The target was the general stress protein CsbD from Chitinophaga, represented by a sequence that may be a single domain of the protein. The starting binder was a 92-residue minibinder.

Target sequence: MKIQLHNWWELKKRLQKRYSHLSEEDLTYEYGKEQELIVRLQKKTGTSHDDMVRIIKSFQVAYLQHELL

Starting binder: SEEAVEAILKMLSIKELFELMDRAIDRAEDLFRALARAIAEGASEGEIMEIIEEIRNMQKLLFMIDEQLAEKQRRRRKRAAESDDDEESDDD

Computed backbone of the complex, before any changes:
């Protein structure tokens, strides 16, 4: 499942709040390396790949709407 | 009501919450497409506002689902960690 990340700074904040044990190093993202981020988050949170994608996508849908509408 | 929705979500399993999240994401994406189409076709302000309200409702649902998922997953991790501490044994 492919994913594009928008507004990484806001997404990073929400992930830190949701998963308080993640370090700044765990939440490292470079443009085009979304899959590396997802795999790292899977390992650190014990969440399946598909569920991790769903959570990230959910944050992006909910936060983008909340800020722009 | 928001209280009724929260009560229902508390009754769902982690699997059911992810399934509901998936449906809410799909619904929100459909509403985004409907909004873009309504704007492009010159729909009335009332029609556009109704679509926006439905989007807001889905966003609120997504926040509530994630809150329940976070709580249930936190409880599962805590229970597992306590089990690991107790499972260190000298079995022969």
């Amino acid at each position: 499942m492919k994913i594009q990340l928008h507004n990484w700074w806001e997404l990073k904040k929400r992930l830190q709040k949701r998963y308080s044990h993640l370090s700044e190093e765990d939440l490292t993202y470079e443009y085009g390396k979304e899959q590396e981020l997802i795999v790292r988050l899977q390992k650190k949170t014990g969440t399946s790949h598909d569920d991790m994608v769903r959570i990230i996508k959910s944050f992006q849908v909910a936060y983008l709407q909340h800020e722009l509408l | 009501s928001e209280e009724a929705v929260e009560a229902i979500l508390k009754m769902l399993s982690i699997k059911e919450l992810f399934e509901l999240m998936d449906r809410a994401i799909d619904r929100a994406e459909d509403l985004f497409r409907a909004l873009a189409r309504a704007i492009a076709e010159g729909a009335s302000e009332g029609e556009i506002m109704e679509i926006i309200e439905e989007i807001r409702n889905m966003q609120k649902l997504l926040f509530m689902i994630d809150e329940q998922l976070a709580e249930k997953q936190r409880r599962r991790r805590k229970r597992a960690a306590e089990s690991d501490d107790d499972e260190e044994s000298d079995d022969d």

The site lay mainly along the helical stretch of the target from Asp51 to Gln65, together with Arg18. The binder met it with its second and third helices, combining nonpolar packing with two salt bridges, from binder Asp22 to target Arg54 and from binder Asp66 to target Arg18. All structures and binding effects described here, however plausible, were computed rather than measured.

Substitutions always refer to the binder. Each variant was built on and compared with the current lead, the best design up to that point.

## Variant 1: D22M and D66N

Following D22M and D66N, the binder was predicted to bind far less tightly than the starting design. Asp22 in the second helix had paired with target Arg54, while Asp66 in the third had paired with target Arg18 and packed against Phe59. Both salt bridges were given up, and no reliable bound structure emerged. This variant alone could not show which substitution was responsible.

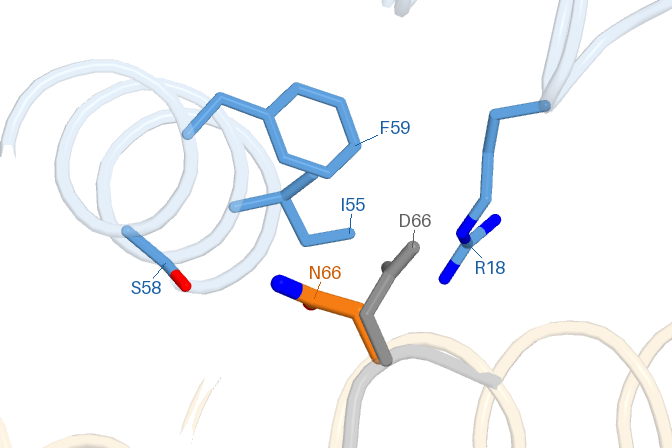
D66N laid onto the earlier design's pose near target Arg18, Ile55, Ser58 and Phe59, with the old side chain in gray, the new one in orange and target residues in blue. Throughout, dashed lines are the polar contacts of just the one model drawn; the discussion ignores those that don't recur across predictions.

## Variant 2: D22G and D66N

D22G and D66N, placed in the starting design, shifted predicted binding very favorably. Gly22 only grazed target Arg54. Asn66 kept the packing against target Phe59 and hydrogen-bonded to Arg18 and Ser58, as suits an amide that can both donate and accept. Binder Ile25 also gained contact with target Arg54, and binder Gln59 packed against target Val61.

The starting salt bridges were thus dispensable in this combination. Variants 1 and 2 differed only at position 22, suggesting that glycine let the helix settle beside Arg54 where methionine was too bulky. Both substitutions were carried forward.

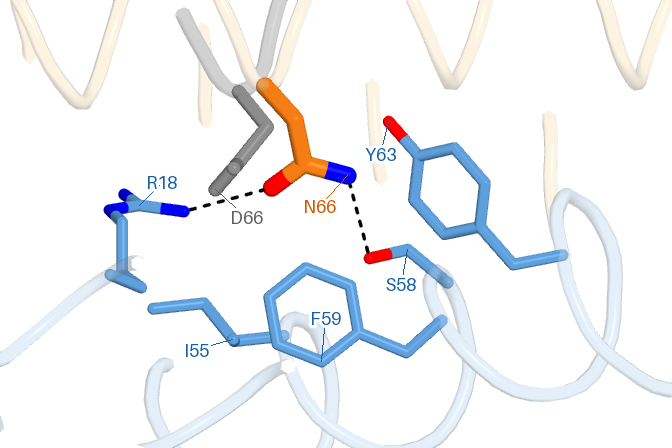
D66N with target Arg18, Ile55, Ser58, Phe59 and Tyr63.

## Variant 3: A70Q

The binder with A70Q was a much weaker predicted hit than the current lead. Ala70 in the third helix had packed against target Arg18, and with glutamine the complex could not be modelled with confidence. The longer side chain may have crowded the arginine that neighboring Asn66 engaged.

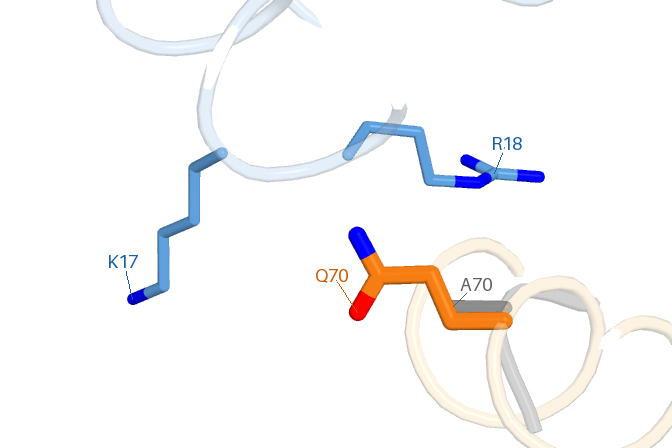
A70Q laid onto the earlier design's pose, with target Lys17 and Arg18.

## Variant 4: F18L and N66V

With F18L and N66V, computed binding came out far weaker than for the current lead. Binder Phe18 had rested on target Asp51 and Ile55, and leucine offered a smaller surface for that purpose. Valine could not reproduce the hydrogen bonds from Asn66 to target Arg18 and Ser58. No dependable pose was found, and either change could have accounted for the loss.

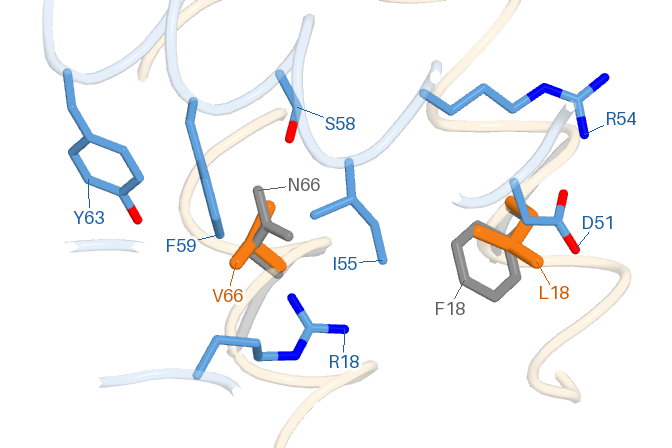
N66V and F18L laid onto the earlier design's pose, with target residues including Arg18, Asp51, Ile55 and Ser58.

## Variant 5: G22S and F32E

The variant carrying G22S and F32E was predicted to be severely impaired. Ser22 added a hydrogen bond to target Arg54. Farther along the second helix, Phe32 had packed against target Gln65 and Leu69, whereas Glu32 contacted Leu64 and hydrogen-bonded to His66. The new polar contacts may not have repaid the loss of aromatic packing and the cost of stripping water from a carboxylate, although the two substitutions were not separated.

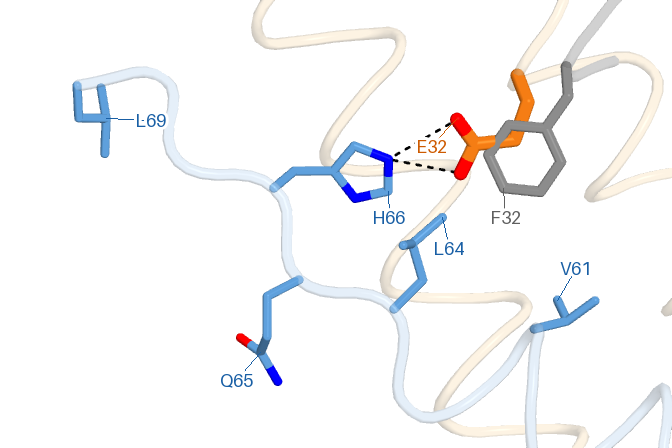
F32E with target Val61, Leu64, Gln65, His66 and Leu69.

## Variant 6: M21L and M58G

Following M21L and M58G, the binder was expected to hold the target far less tightly. Leu21, in the second helix, kept methionine's contacts with target Arg54, Ile55 and Ser58. Binder position 58 made no steady target contact before or after. Nevertheless the pose moved, and binder Gln59 lost its packing on target Val61 and Ala62 and its hydrogen bond to the Val61 backbone. Glycine may have loosened the third helix immediately beside Gln59.

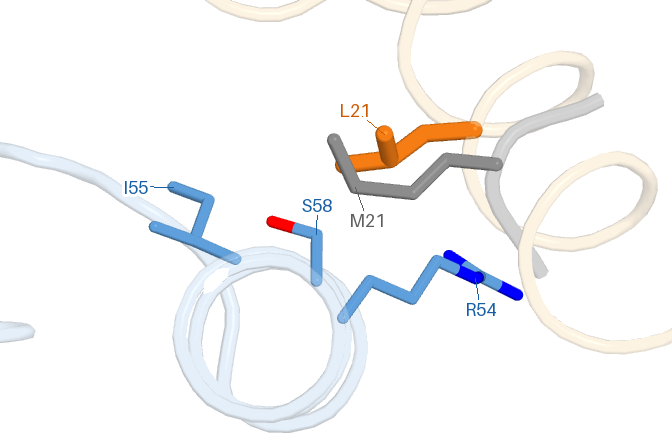
M21L with target Arg54, Ile55 and Ser58.

## Variant 7: F63A

F63A, introduced into the current lead, shifted predicted binding favorably. Binder Phe63 in the third helix had packed against target Tyr63, and alanine made no lasting contact. Binder Gln59 also lost its packing on target Ala62, but Ala28 and Phe32 of the second helix both gained contact with target Val61. Removing the ring may have allowed a better fit elsewhere. The substitution was retained.

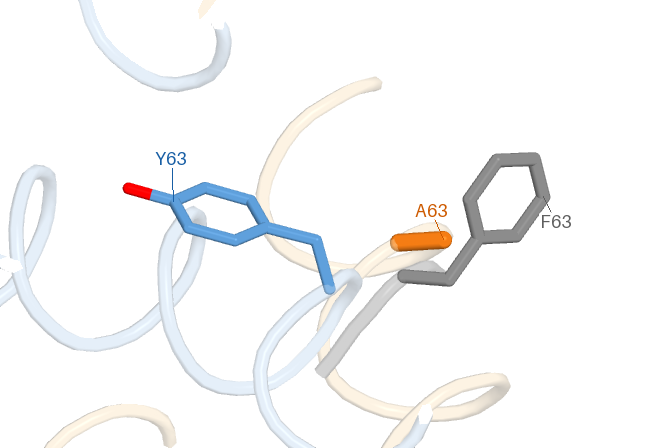
F63A with target Tyr63.

## Variant 8: M21L and Q59V

The binder with M21L and Q59V was a stronger predicted hit than the current lead. Leu21 again preserved the packing on target Arg54, Ile55 and Ser58. Binder Gln59 had contacted target Val61 and Gln65, hydrogen-bonding to both, whereas the compact, nonpolar Val59 packed against Ala62 and Gln65.

New contacts appeared between binder Phe18 and target Thr47, binder Ile55 and target Gln65, and, as a hydrogen bond, binder Gln73 and target Tyr19. Binder Ala28 and Phe32 lost contact with target Val61. Both substitutions were carried forward, and neither could be credited alone. The tolerance of Leu21 here pointed to M58G as the likelier problem in variant 6.

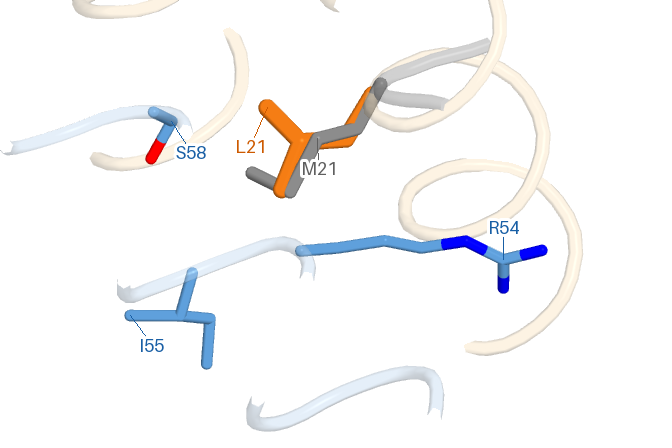
M21L with target Arg54, Ile55 and Ser58.

## Variant 9: F18E

With F18E, predicted binding was far weaker than for the current lead. Phe18 had covered target Thr47, Asp51 and Ile55, and the variant gave no trustworthy pose. Glutamate probably both sacrificed that broad packing surface and placed a negative charge near Asp51.

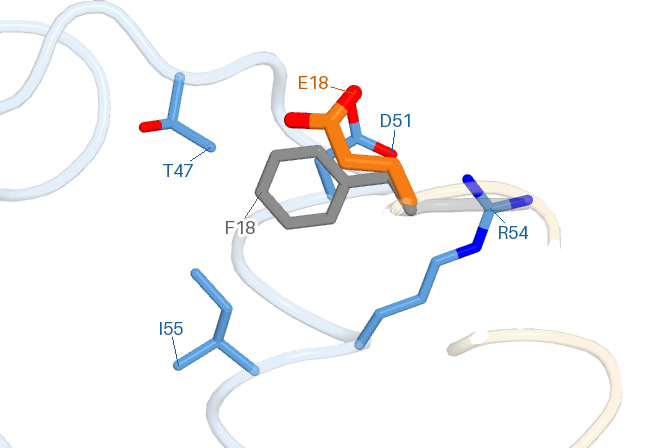
F18E laid onto the earlier design's pose, with target Thr47, Asp51, Arg54 and Ile55.

## Variant 10: A70Q

A70Q, now tested in the updated lead, gave a binder predicted to be greatly impaired. Ala70 had still been packed against target Arg18, and glutamine again left the binding mode unresolved. The same result in two backgrounds supported the inference that space there was limited.

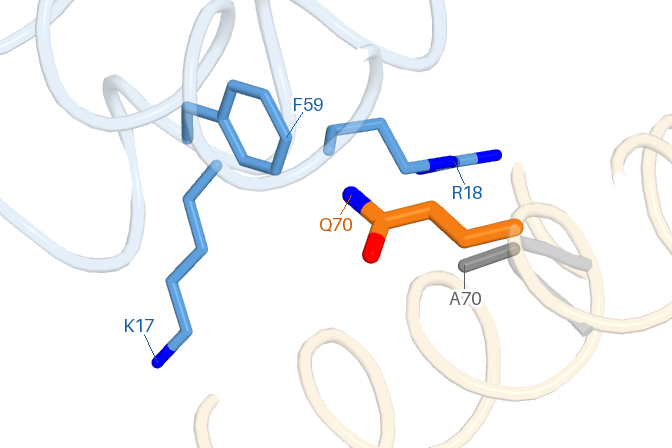
A70Q laid onto the earlier design's pose, with target Lys17, Arg18 and Phe59.

## Variant 11: I25M

Following I25M, the binder was predicted to bind much less tightly. Ile25 in the second helix had sat against target Arg54, Lys57 and Ser58, and no convincing complex was obtained with methionine. Since both residues are hydrophobic, shape probably mattered: the short, branched isoleucine may have fitted against the aliphatic stems of Arg54 and Lys57 better than a long, flexible chain.

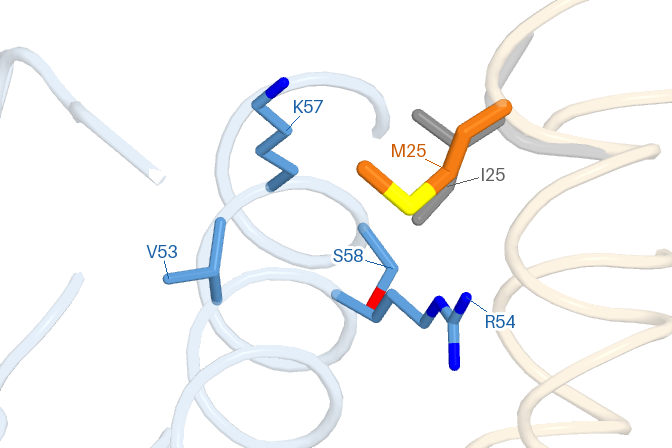
I25M laid onto the earlier design's pose, with target Val53, Arg54, Lys57 and Ser58.

## Variant 12: L69W

L69W, placed in the current lead, shifted computed binding very unfavorably. Binder Leu69 in the third helix had only brushed target Arg18, and the tryptophan variant could not be placed reliably. So slight a contact did not explain the loss, though the large ring may have been hard to accommodate.

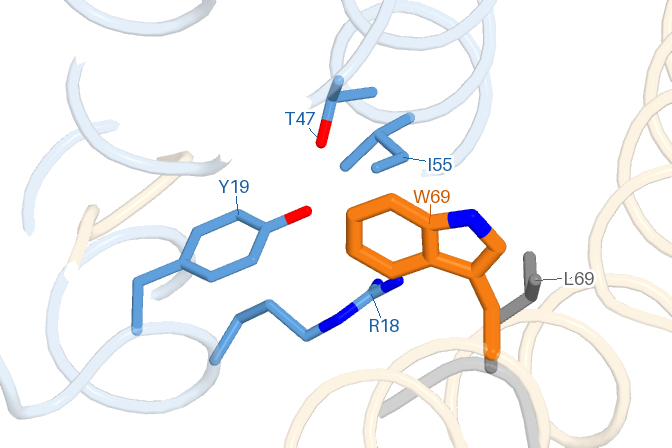
L69W laid onto the earlier design's pose, with target Arg18, Tyr19, Thr47 and Ile55.

## Variant 13: L21N and L69F

The binder with L21N and L69F was a far weaker predicted hit. Asparagine put a polar amide where Leu21 had packed on target Arg54, Ile55 and Ser58, while phenylalanine brought another aromatic ring to position 69, near target Arg18. No secure pose resulted, and the two effects could not be distinguished.

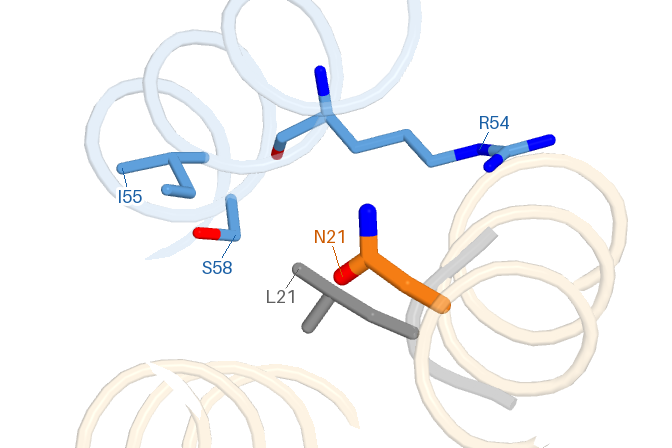
L21N laid onto the earlier design's pose, with target Arg54, Ile55 and Ser58.

## Variant 14: E19D

With E19D, predicted binding came out about equal to that of the current lead. Both acidic residues made only glancing contact with target Arg54 from the second helix, so shortening the side chain while keeping its charge apparently mattered little. Glu19 was kept.

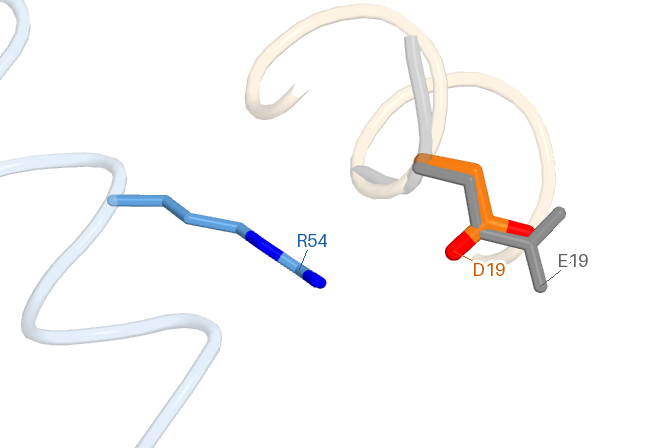
E19D with target Arg54.

## Variant 15: L21K

The L21K variant was modelled as a severely impaired binder. Leu21 had packed against target Arg54, Ile55 and Ser58, and lysine yielded no well-defined complex. A positive charge next to Arg54 and over the nonpolar Ile55 was probably unfavorable, consistent with a preference for leucine or methionine at this position.

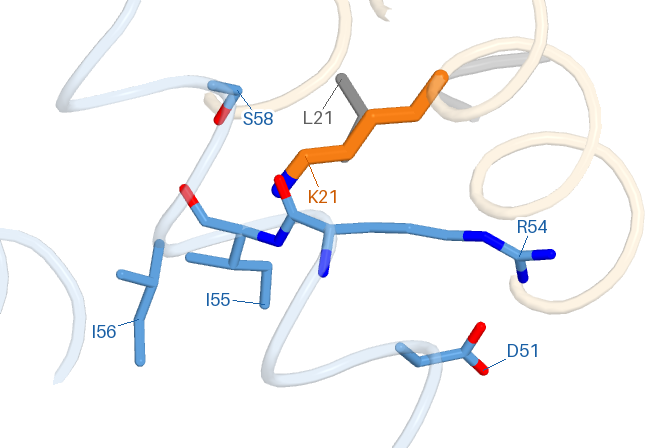
L21K laid onto the earlier design's pose, with target Asp51, Arg54, Ile55, Ile56 and Ser58.

## Variant 16: R56M and A70E

Following R56M and A70E, the binder was expected to bind far less tightly. Binder Arg56 in the third helix had only skimmed target Gln65 and Leu69, while Ala70 had packed on target Arg18. Glutamate might in principle have paired with that arginine, but no reliable pose was found. Crowding at position 70 would agree with both A70Q results, although R56M may have contributed.

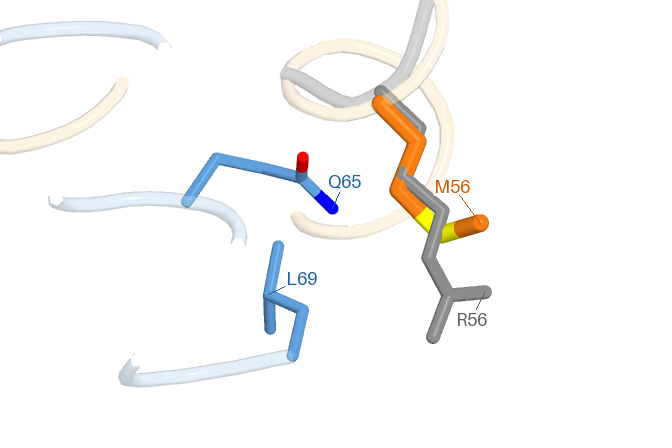
R56M laid onto the earlier design's pose, with target Gln65 and Leu69.

## Variant 17: F18N and I55M

F18N and I55M together shifted predicted binding sharply for the worse. Asparagine removed the ring that had covered target Thr47, Asp51 and Ile55. Methionine replaced binder Ile55, which had packed against target Gln65 and Leu69 at the other end of the site. The bound arrangement was left uncertain, and neither substitution was isolated, but every variant lacking Phe18 had fared poorly.

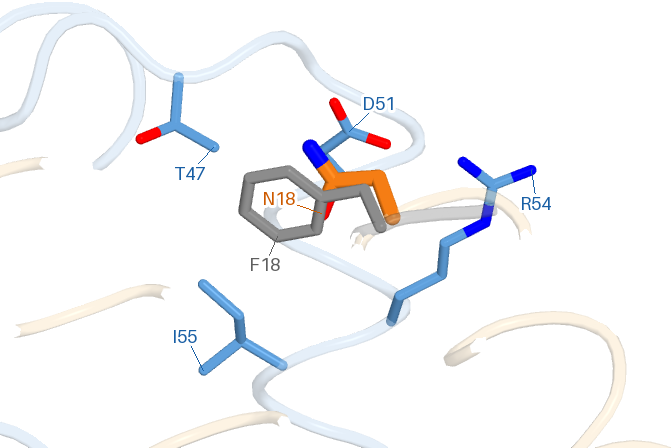
F18N laid onto the earlier design's pose, with target Thr47, Asp51, Arg54 and Ile55.

## Resulting design

The best design was variant 8, carrying M21L, D22G, Q59V, F63A and D66N. It was predicted to bind far better than the starting design, with a confidently modelled interface.

Final binder: SEEAVEAILKMLSIKELFELLGRAIDRAEDLFRALARAIAEGASEGEIMEIIEEIRNMVKLLAMINEQLAEKQRRRRKRAAESDDDEESDDD

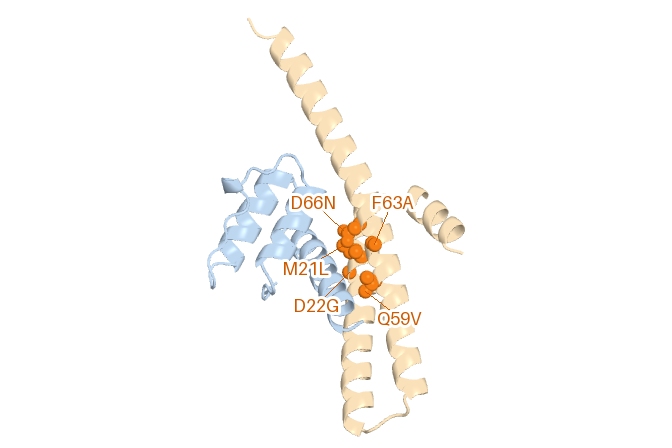
The whole final complex, with the target in pale blue, the binder in pale orange and side chains that differ from the start as orange spheres.

## What the predictions favored

The predictions favored a nonpolar ridge on the binder's second helix: aromatic Phe18 over target Thr47, Asp51 and Ile55, aliphatic Leu21 against Arg54, Ile55 and Ser58, and branched Ile25 against Arg54, Lys57 and Ser58. Binder Phe32, Ile52, Ile55, Val59 and Leu62 extended the packing along the target from Ser58 to Leu69.

Polar contacts came from neutral amides, with binder Asn66 hydrogen-bonding to target Arg18 and Ser58, and binder Gln73 to target Arg18, Tyr19 and Thr47. At the edge, binder Arg76 reached the backbone of target Gly46, and binder Arg77 lay against target His21. Small residues were favored at binder positions 22, 63 and 70.

The predictions argued against charge at binder positions 18 and 21, methionine at 22 or 25, tryptophan at 69 and a longer side chain at 70. Less certainly, because they came in pairs with other changes, they disfavored glutamate at 32, glycine at 58 and valine at 66. Overall, close fit appeared to count for more than pairing the target's arginines with acidic residues.